A minibinder against a tetratricopeptide repeat protein

The starting design was a 66-residue minibinder that lay against its target with two helices and a long loop. The target was a tetratricopeptide repeat-containing protein from the Terrabacteria group, possibly a single domain of it.

Target sequence: MACRTAWIHDALGLESEAVPYYERALANPGLSAQDRRGSLLGLGSTYRVLGRYGQGVETLRRGVEEFPDDGAMRTFLAMALFNTGEHDEAMRLLLELTAATSQDPYVQQYRRAIEHYAKDLHETV

Starting binder sequence: GRRITLAELLRIAADPMRLARFALENFDAFERFIAERQERSGVPGFPFGKPPTESDLELFAEILNQ

In silico complex, binder last:
């Protein structure tokens, strides 16, 4: 109930009103894994849209920790990290995700190089 | 059964909290409405949802009456 209510408020443009419903959903130990994943993504994205970037990062990091195979969670975390000025980490997450998941054979030809430079984009020789 | 008119839905939508409760009570129709709004106008349910216009409420009423 709280998870659906949160989503309804987001869908209607009532983002501030959605926040407490997401928080109530996440406080429920009986929340299904699928609904928990959706609520972490939803709350993190909602915080970000409201300009509450630090709370967005905190929420989305928890989402990445609990759902490490969820590429959307990493993508939204990277966007929130961009908003906090943590551009190196944001780029690292997206480059790692690209290397891991891209179906472009030219990207895969350079997968190891992408993974190497993602760790420190400032590296020079 | 029961059908809803646009006038009734407009009265509900005049109060955003009442509209949210109504959407919860009619969740399957609301979900279809949001998907169709996104297809027609590009306004998503997430993360950039918007208050429904009167045209949106006409669409929602049509879906509710299906």
């Amino acid at each position: 109930m709280a998870c659906r209510t949160a989503w309804i408020h987001d869908a209607l443009g009532l983002e501030s009103e959605a926040v407490p419903y997401y928080e109530r959903a996440l406080a429920n130990p009986g929340l299904s894994a699928q609904d928990r994943r959706g609520s972490l993504l939803g709350l993190g994205s909602t915080y970000r849209v409201l300009g509450r970037y630090g709370q967005g990062v905190e929420t989305l990091r928890r989402g990445v920790e609990e759902f490490p195979d969820d590429g959307a969670m990493r993508t939204f975390l990277a966007m929130a990290l961009f908003n906090t000025g943590e551009h190196d980490e944001a780029m690292r997450l997206l480059l790692e995700l690209t290397a891991a998941t891209s179906q472009d054979p030219y990207v895969q030809q350079y997968r190891r190089a992408i993974e190497h430079y993602a760790k420190d984009l400032h590296e020079t020789v | 059964g029961r059908r809803i008119t646009l006038a009734e839905l407009l009265r509900i939508a005049a109060d955003p909290m009442r509209l949210a409760r109504f959407a919860l009570e009619n969740f399957d129709a609301f979900e279809r409405f949001i998907a169709e709004r996104q297809e027609r106008s590009g306004v998503p349910g997430f993360p950039f949802g918007k208050p429904p216009t009167e045209s949106d409420l006409e669409l929602f009423a049509e879906i509710l009456n299906q």

Every structure and outcome described here was a computational prediction, and none was measured in a laboratory.

The binder's second and third helices gathered around the target helix bearing Trp7, Ile8, Ala11 and Leu12. The binder's loop formed backbone hydrogen bonds with target Ala11 and reached across to target Leu41, Gly42 and Val49. Each mutant was made from, and compared with, the current lead, meaning the best binder design up to that point.

Phe27→Glu changed a residue in the binder's third helix that had rested against target Arg4, Trp7 and Ile8. Under this change, predicted binding was worse. The glutamate only grazed Arg4 and Ile8, and binder Ala23 lost its contact with Ile8. A carboxylate was apparently a poor substitute for the ring's broad surface, even with an arginine nearby.

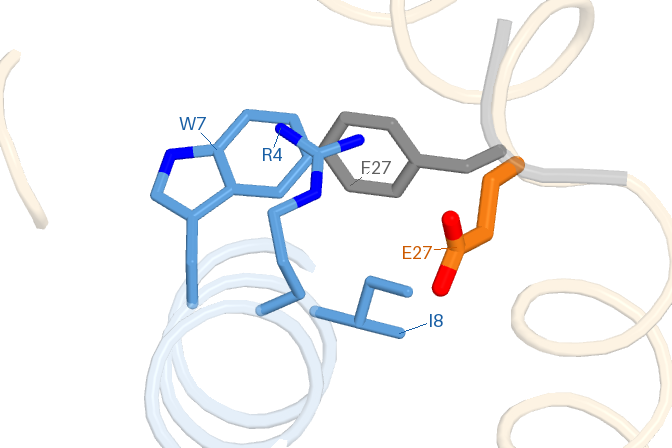
Phe27→Glu, with the old side chain in gray, the new one in orange, and target Arg4, Trp7 and Ile8 in blue. Each close-up shows one of several predicted models, with close polar atoms joined by dashes; the discussion ignores those that don't recur across predictions.

Gly45→Pro altered a loop residue whose backbone had hydrogen-bonded to that of target Ala11. Carrying it, the binder was essentially unchanged in predicted binding. Proline kept the bond and leaned on target Trp7, while binder Phe46 gained contact with target Asp10. The extra contacts brought no clear benefit, and the starting design remained the lead.

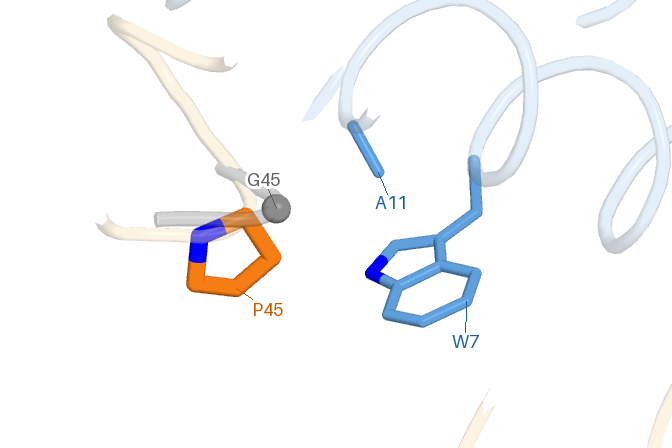
Gly45→Pro beside target Trp7 and Ala11.

Pro47→Gln/Gly49→Ile replaced two lightly engaged loop residues: the proline had brushed target Glu15 and Ser45, and the glycine target Asp10 through Gly13 and Glu15. For this pair, computed binding was far lower. Neither new residue made more than glancing contact. Proline restricts a backbone and glycine permits unusual turns, so either change may have disturbed the loop's shape.

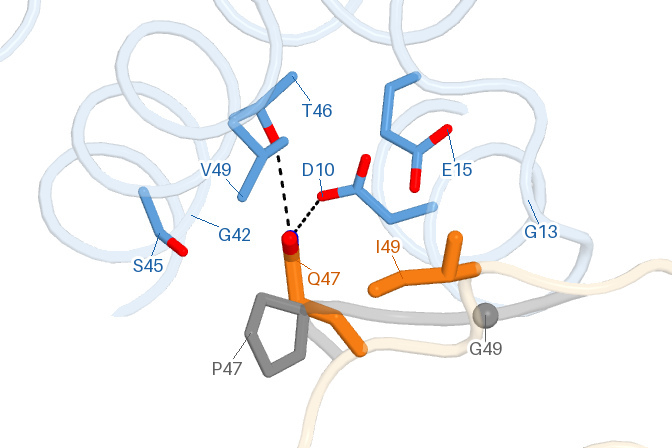
Pro47→Gln/Gly49→Ile with target residues including Asp10, Glu15, Ser45 and Thr46.

Met17→Glu changed a residue in the second helix that had no stable contact with the target. Adding it to the binder was predicted to make binding tighter. The glutamate formed a hydrogen bond with target His9, probably putting an idle position to use. This mutant became the current lead.

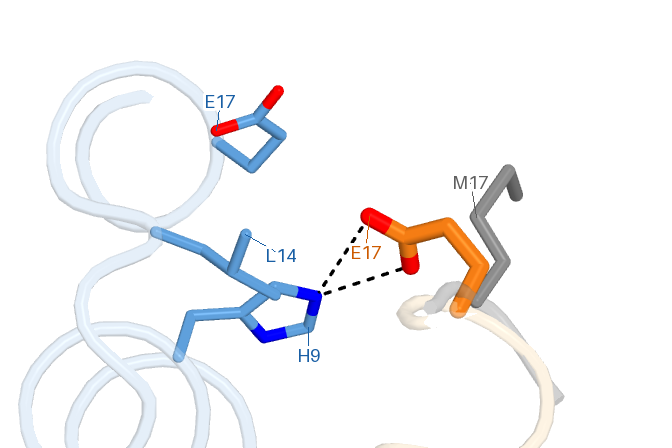
Met17→Glu near the target's His9, Leu14 and Glu17.

Phe27→Ser removed the ring that lay against target Arg4, Trp7 and Ile8. Compared with the current lead, it produced much looser modelled binding. Serine touched and hydrogen-bonded to Arg4, and binder Glu31 gained a salt bridge to the same arginine. However, position 27 no longer covered Trp7 or Ile8, and binder Lys50 lost its backbone bond to target Ala11. The new polar contacts seemingly could not repay the lost nonpolar packing.

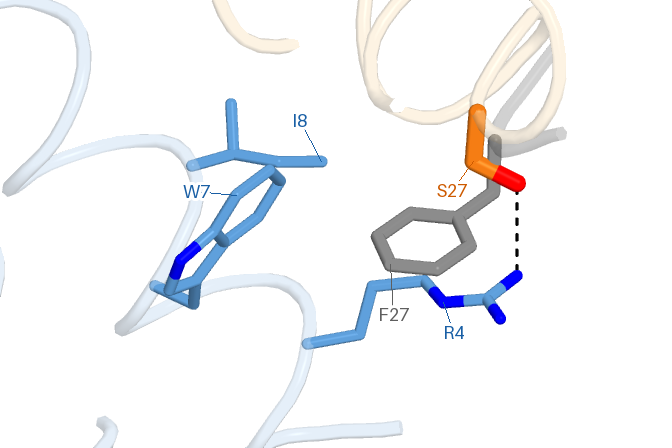
Phe27→Ser with target Arg4, Trp7 and Ile8.

Ala23→Val enlarged a small residue of the second helix that sat against target Ile8. In this mutant, the binder's predicted hold was much weaker. Valine still met Ile8, but binder Phe30 lost that contact, and binder Ile34 came away from target Trp7 and Ala11. The branched side chain probably acted as a wedge, holding the neighboring helix off the target.

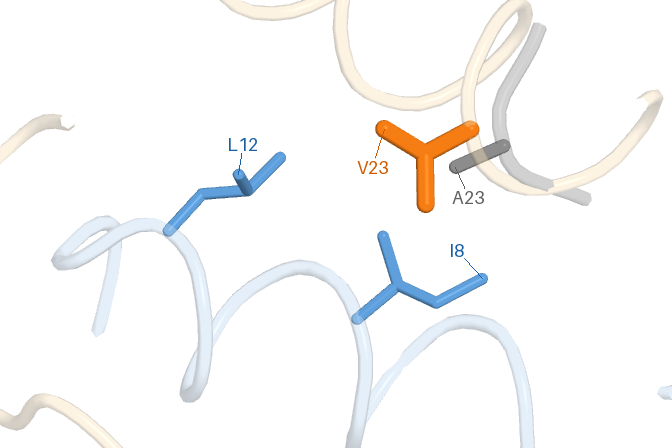
Ala23→Val beside target Ile8 and Leu12.

Phe30→Tyr/Arg37→Val altered the third helix, where the phenylalanine had nestled among target Trp7, Ile8, Ala11 and Leu12 and the arginine had hydrogen-bonded to the Ala11 backbone. Under these changes, predicted binding was far worse. Tyrosine retained only Ile8, valine found no lasting partner, and binder Phe27 and Ile34 also lost packing. A hydroxyl in a nonpolar site and a missing hydrogen bond were both plausible causes, which this mutant could not separate.

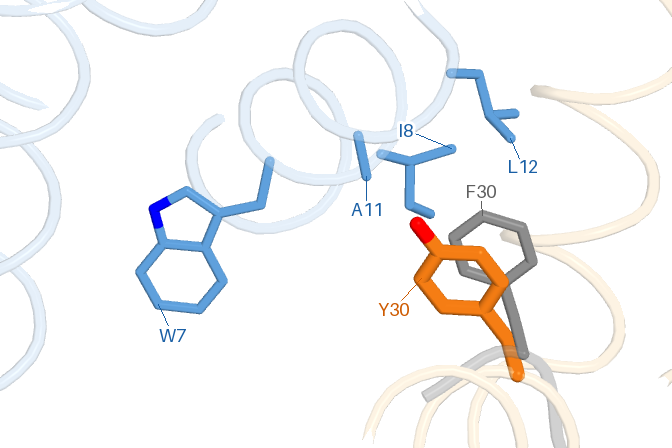
Phe30→Tyr with target Trp7, Ile8, Ala11 and Leu12.

Gly45→Pro/Phe48→Asn changed the loop, where in the current lead the glycine only skimmed target Asp10 and Ala11 and the phenylalanine rested on target Val49. Carrying both changes, the binder was improved in predicted binding, and it became the lead. Asn48 hydrogen-bonded to target Asp10, Ser45 and Thr46 while still touching Val49, and binder Phe46 gained contact with target Gly38. Pro45 made little contact and had been neutral alone, so the asparagine was the likelier source of the gain. Its amide, both donor and acceptor, could engage polar groups that a phenyl ring could not.

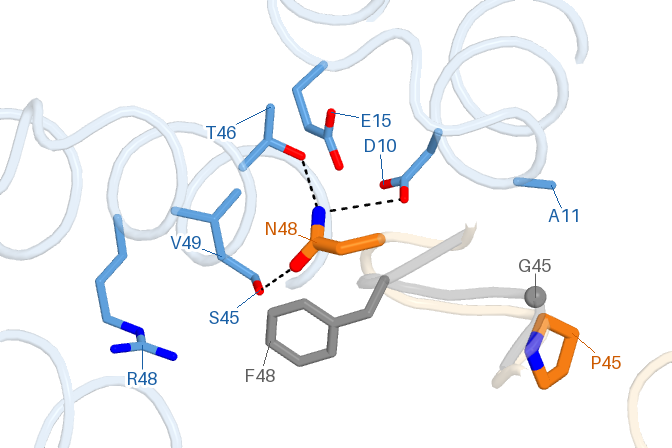
Gly45→Pro/Phe48→Asn with target residues including Asp10, Ala11, Ser45, Thr46 and Val49.

Gln38→Ala/Lys50→Ala shortened a third-helix glutamine with no persistent target contact and a loop lysine bonded through its backbone to target Ala11. For this pair, computed binding was higher, and both changes were carried forward. Ala38 remained out of contact, Ala50 kept the backbone bond, and binder Pro47 settled against target Leu41. The loop may have seated better, but the contacts did not clearly explain the gain or assign it to either change.

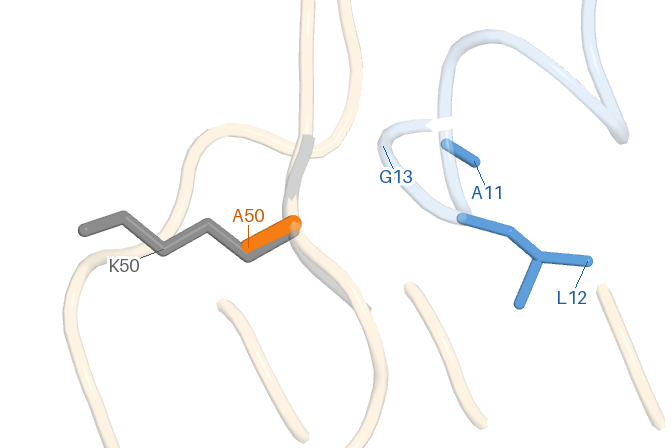
Lys50→Ala beside target Ala11, Leu12 and Gly13.

Phe27→Gln/Phe30→Val replaced the two rings that together covered target Arg4, Trp7, Ile8, Ala11 and Leu12. Adding these changes was predicted to make binding much weaker. Glutamine touched Ile8 and hydrogen-bonded to target Thr5, and valine reached Ile8 and Leu12, but neither met Trp7. Contacts along the second helix were rearranged, and binder Glu17 lost its bond to target His9, suggesting that the binder had shifted without its aromatic supports.

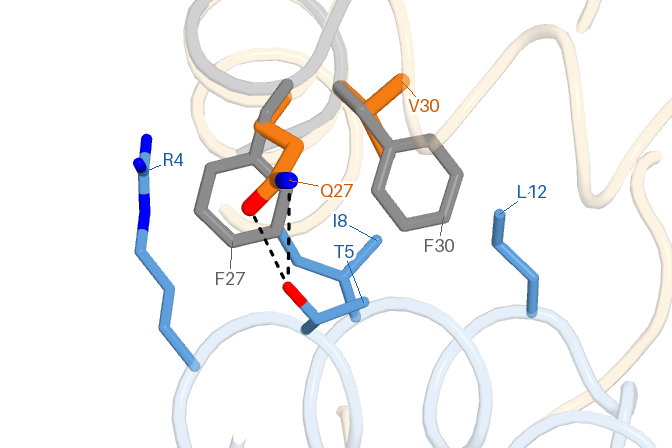
Phe27→Gln/Phe30→Val with target Arg4, Thr5, Ile8 and Leu12, the old binder superimposed on the new pose.

Pro45→Trp/Pro47→Tyr exchanged two loop prolines for aromatic residues. In the current lead, Pro45 made a backbone hydrogen bond to target Trp7, and Pro47 lay against target Leu41, Ser45 and Phe76. The pair produced far looser modelled binding. Tryptophan made no consistent contact, tyrosine kept only Phe76, and the intervening binder Phe46 lost target Gly38 and Leu41. Added bulk, lost rigidity or both probably unseated the loop.

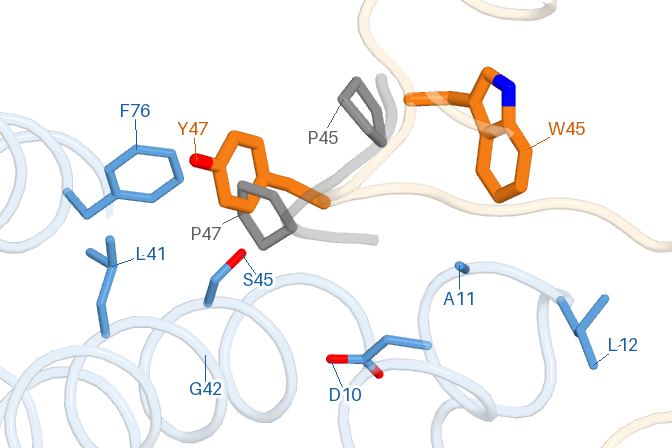
Pro45→Trp/Pro47→Tyr with target residues including Ala11, Leu41, Ser45 and Phe76.

Asn48→Leu put a nonpolar side chain of similar size in place of the amide bonded to target Asp10, Ser45 and Thr46. In this mutant, the computed hold on the target was much weaker. Leucine made only faint contacts, and binder Pro45, Phe46 and Pro47 each lost some of their grip. The asparagine's hydrogen bonds appeared to have secured the surrounding loop as well.

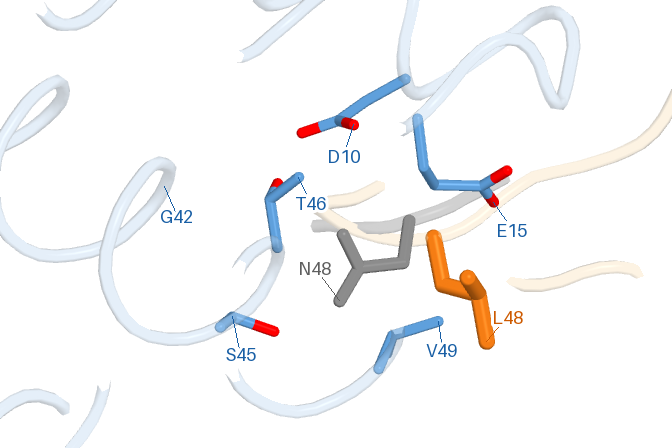
Asn48→Leu with target residues including Asp10, Ser45, Thr46 and Val49.

Glu17→Gln/Phe46→Tyr combined two conservative changes. Binder Glu17 had bonded to target His9 while lying near the like charge of the target's own Glu17, and Phe46 had fitted against target Trp7, Gly38, Leu41 and Gly42. Under this pair, predicted binding was worse. Yet glutamine kept the His9 bond without the repulsion, and tyrosine kept the packing while adding hydrogen bonds to the backbone of Gly38 and Gly42. The contacts did not account for the decline.

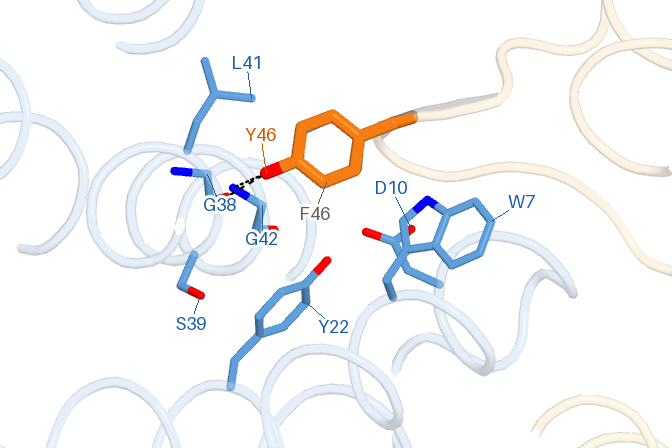
Phe46→Tyr with target residues including Trp7, Gly38, Leu41 and Gly42.

Glu17→Tyr/Phe30→Leu replaced the binder's hydrogen-bond partner for target His9 and the ring set among target Trp7, Ile8, Ala11 and Leu12. Carrying these changes, the binder was severely impaired in predicted binding. Tyrosine lay on target Leu14 without bonding to His9, leucine reached only Ile8, and binder Ala23, Pro45 and Phe46 lost contacts. Thinner packing at position 30 and the lost hydrogen bond could each have contributed.

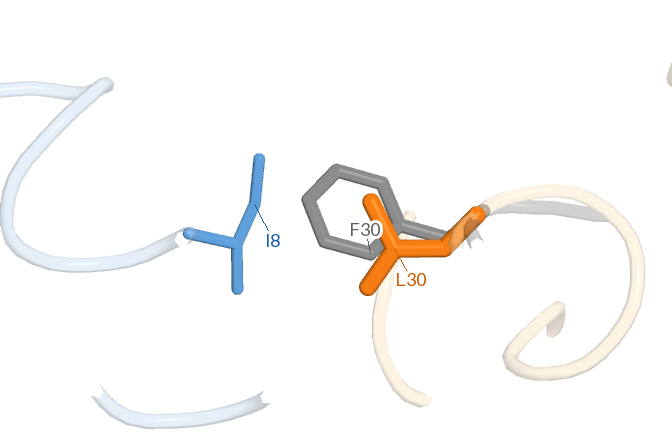
Phe30→Leu beside target Ile8, the old binder superimposed on the new pose.

Asn48→Thr substituted another polar residue for the one linking target Asp10, Ser45 and Thr46. For this change, computed binding was lower. Threonine stayed near those residues without forming the hydrogen bonds, and binder Pro47 lost target Leu41. The setback was smaller than with leucine, suggesting that polarity helped but that the site also needed the amide's reach and geometry.

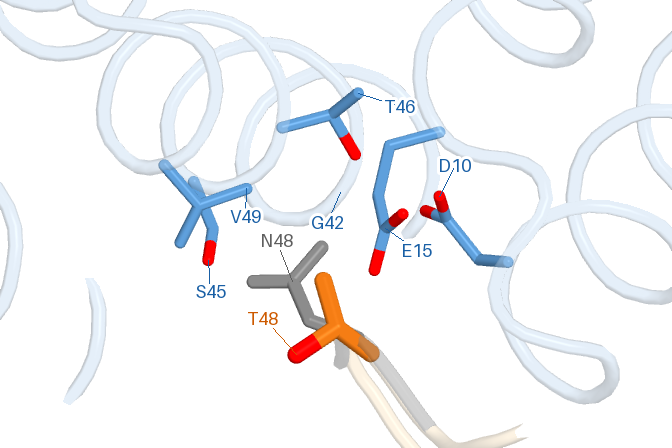
Asn48→Thr with target residues including Asp10, Ser45, Thr46 and Val49.

Ala23→Glu/Pro47→Lys introduced charges where alanine had met target Ile8 and proline had met target Leu41, Ser45 and Phe76. Adding them was predicted to make binding far weaker. The mutant could not be placed reliably on the target, so its contacts were unknown. Long, charged side chains were presumably ill suited to one or both of these largely nonpolar sites.

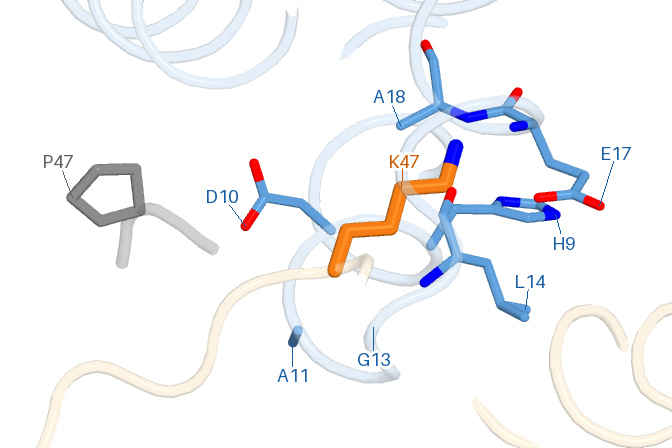
Pro47→Lys with target residues including His9, Asp10, Leu14 and Glu17, the mutant superimposed on the earlier design's pose.

Phe27→Tyr added a hydroxyl to the ring lying against target Arg4, Trp7 and Ile8. Compared with the current lead, it produced roughly equivalent predicted binding and was not carried forward. Tyrosine preserved the same contacts, which, beside the glutamate and serine results, pointed to the aromatic ring as the important feature.

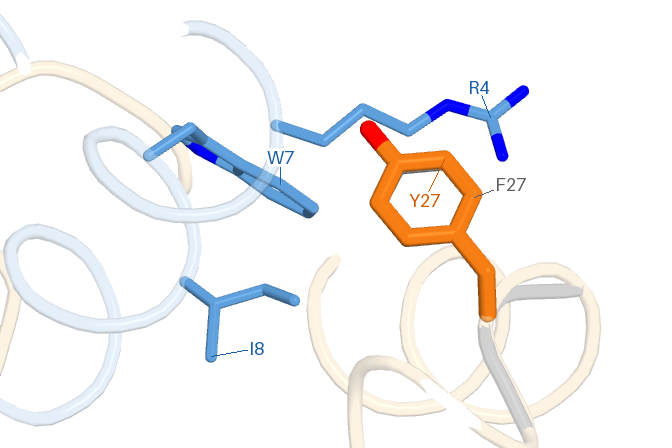
Phe27→Tyr with target Arg4, Trp7 and Ile8.

The best design overall carried Met17→Glu/Gln38→Ala/Gly45→Pro/Phe48→Asn/Lys50→Ala. It was predicted to bind far better than the starting design, and its interface was modelled with confidence.

Final binder sequence: GRRITLAELLRIAADPERLARFALENFDAFERFIAERAERSGVPPFPNGAPPTESDLELFAEILNQ

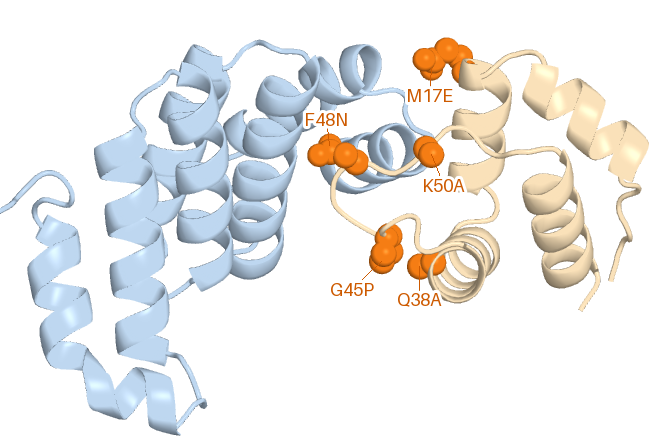
The whole final complex, with the target in pale blue, the binder in pale orange, and side chains that differ from the start as orange spheres.

The predictions favored a binder that covered target Trp7, Ile8, Ala11 and Leu12 with closely fitted nonpolar side chains. That meant phenylalanine or tyrosine at binder position 27, a small alanine at 23, and probably phenylalanine at 30, although that residue was only changed alongside others. Polar groups were favored where they met suitable partners: asparagine at binder position 48 for target Asp10, Ser45 and Thr46, and glutamate at binder position 17 for target His9.

In the favored binder loop, Phe46 and Pro47 lay on the surface around target Leu41, while Gly49 and Ala50 bonded backbone to backbone with target Asp10 and Ala11, though the evidence for these loop residues came only from paired changes. The predictions argued against nonaromatic polar residues at binder position 27, added bulk at 23, leucine or threonine at 48, and combinations that put large side chains in place of the loop's Pro45, Pro47 or Gly49.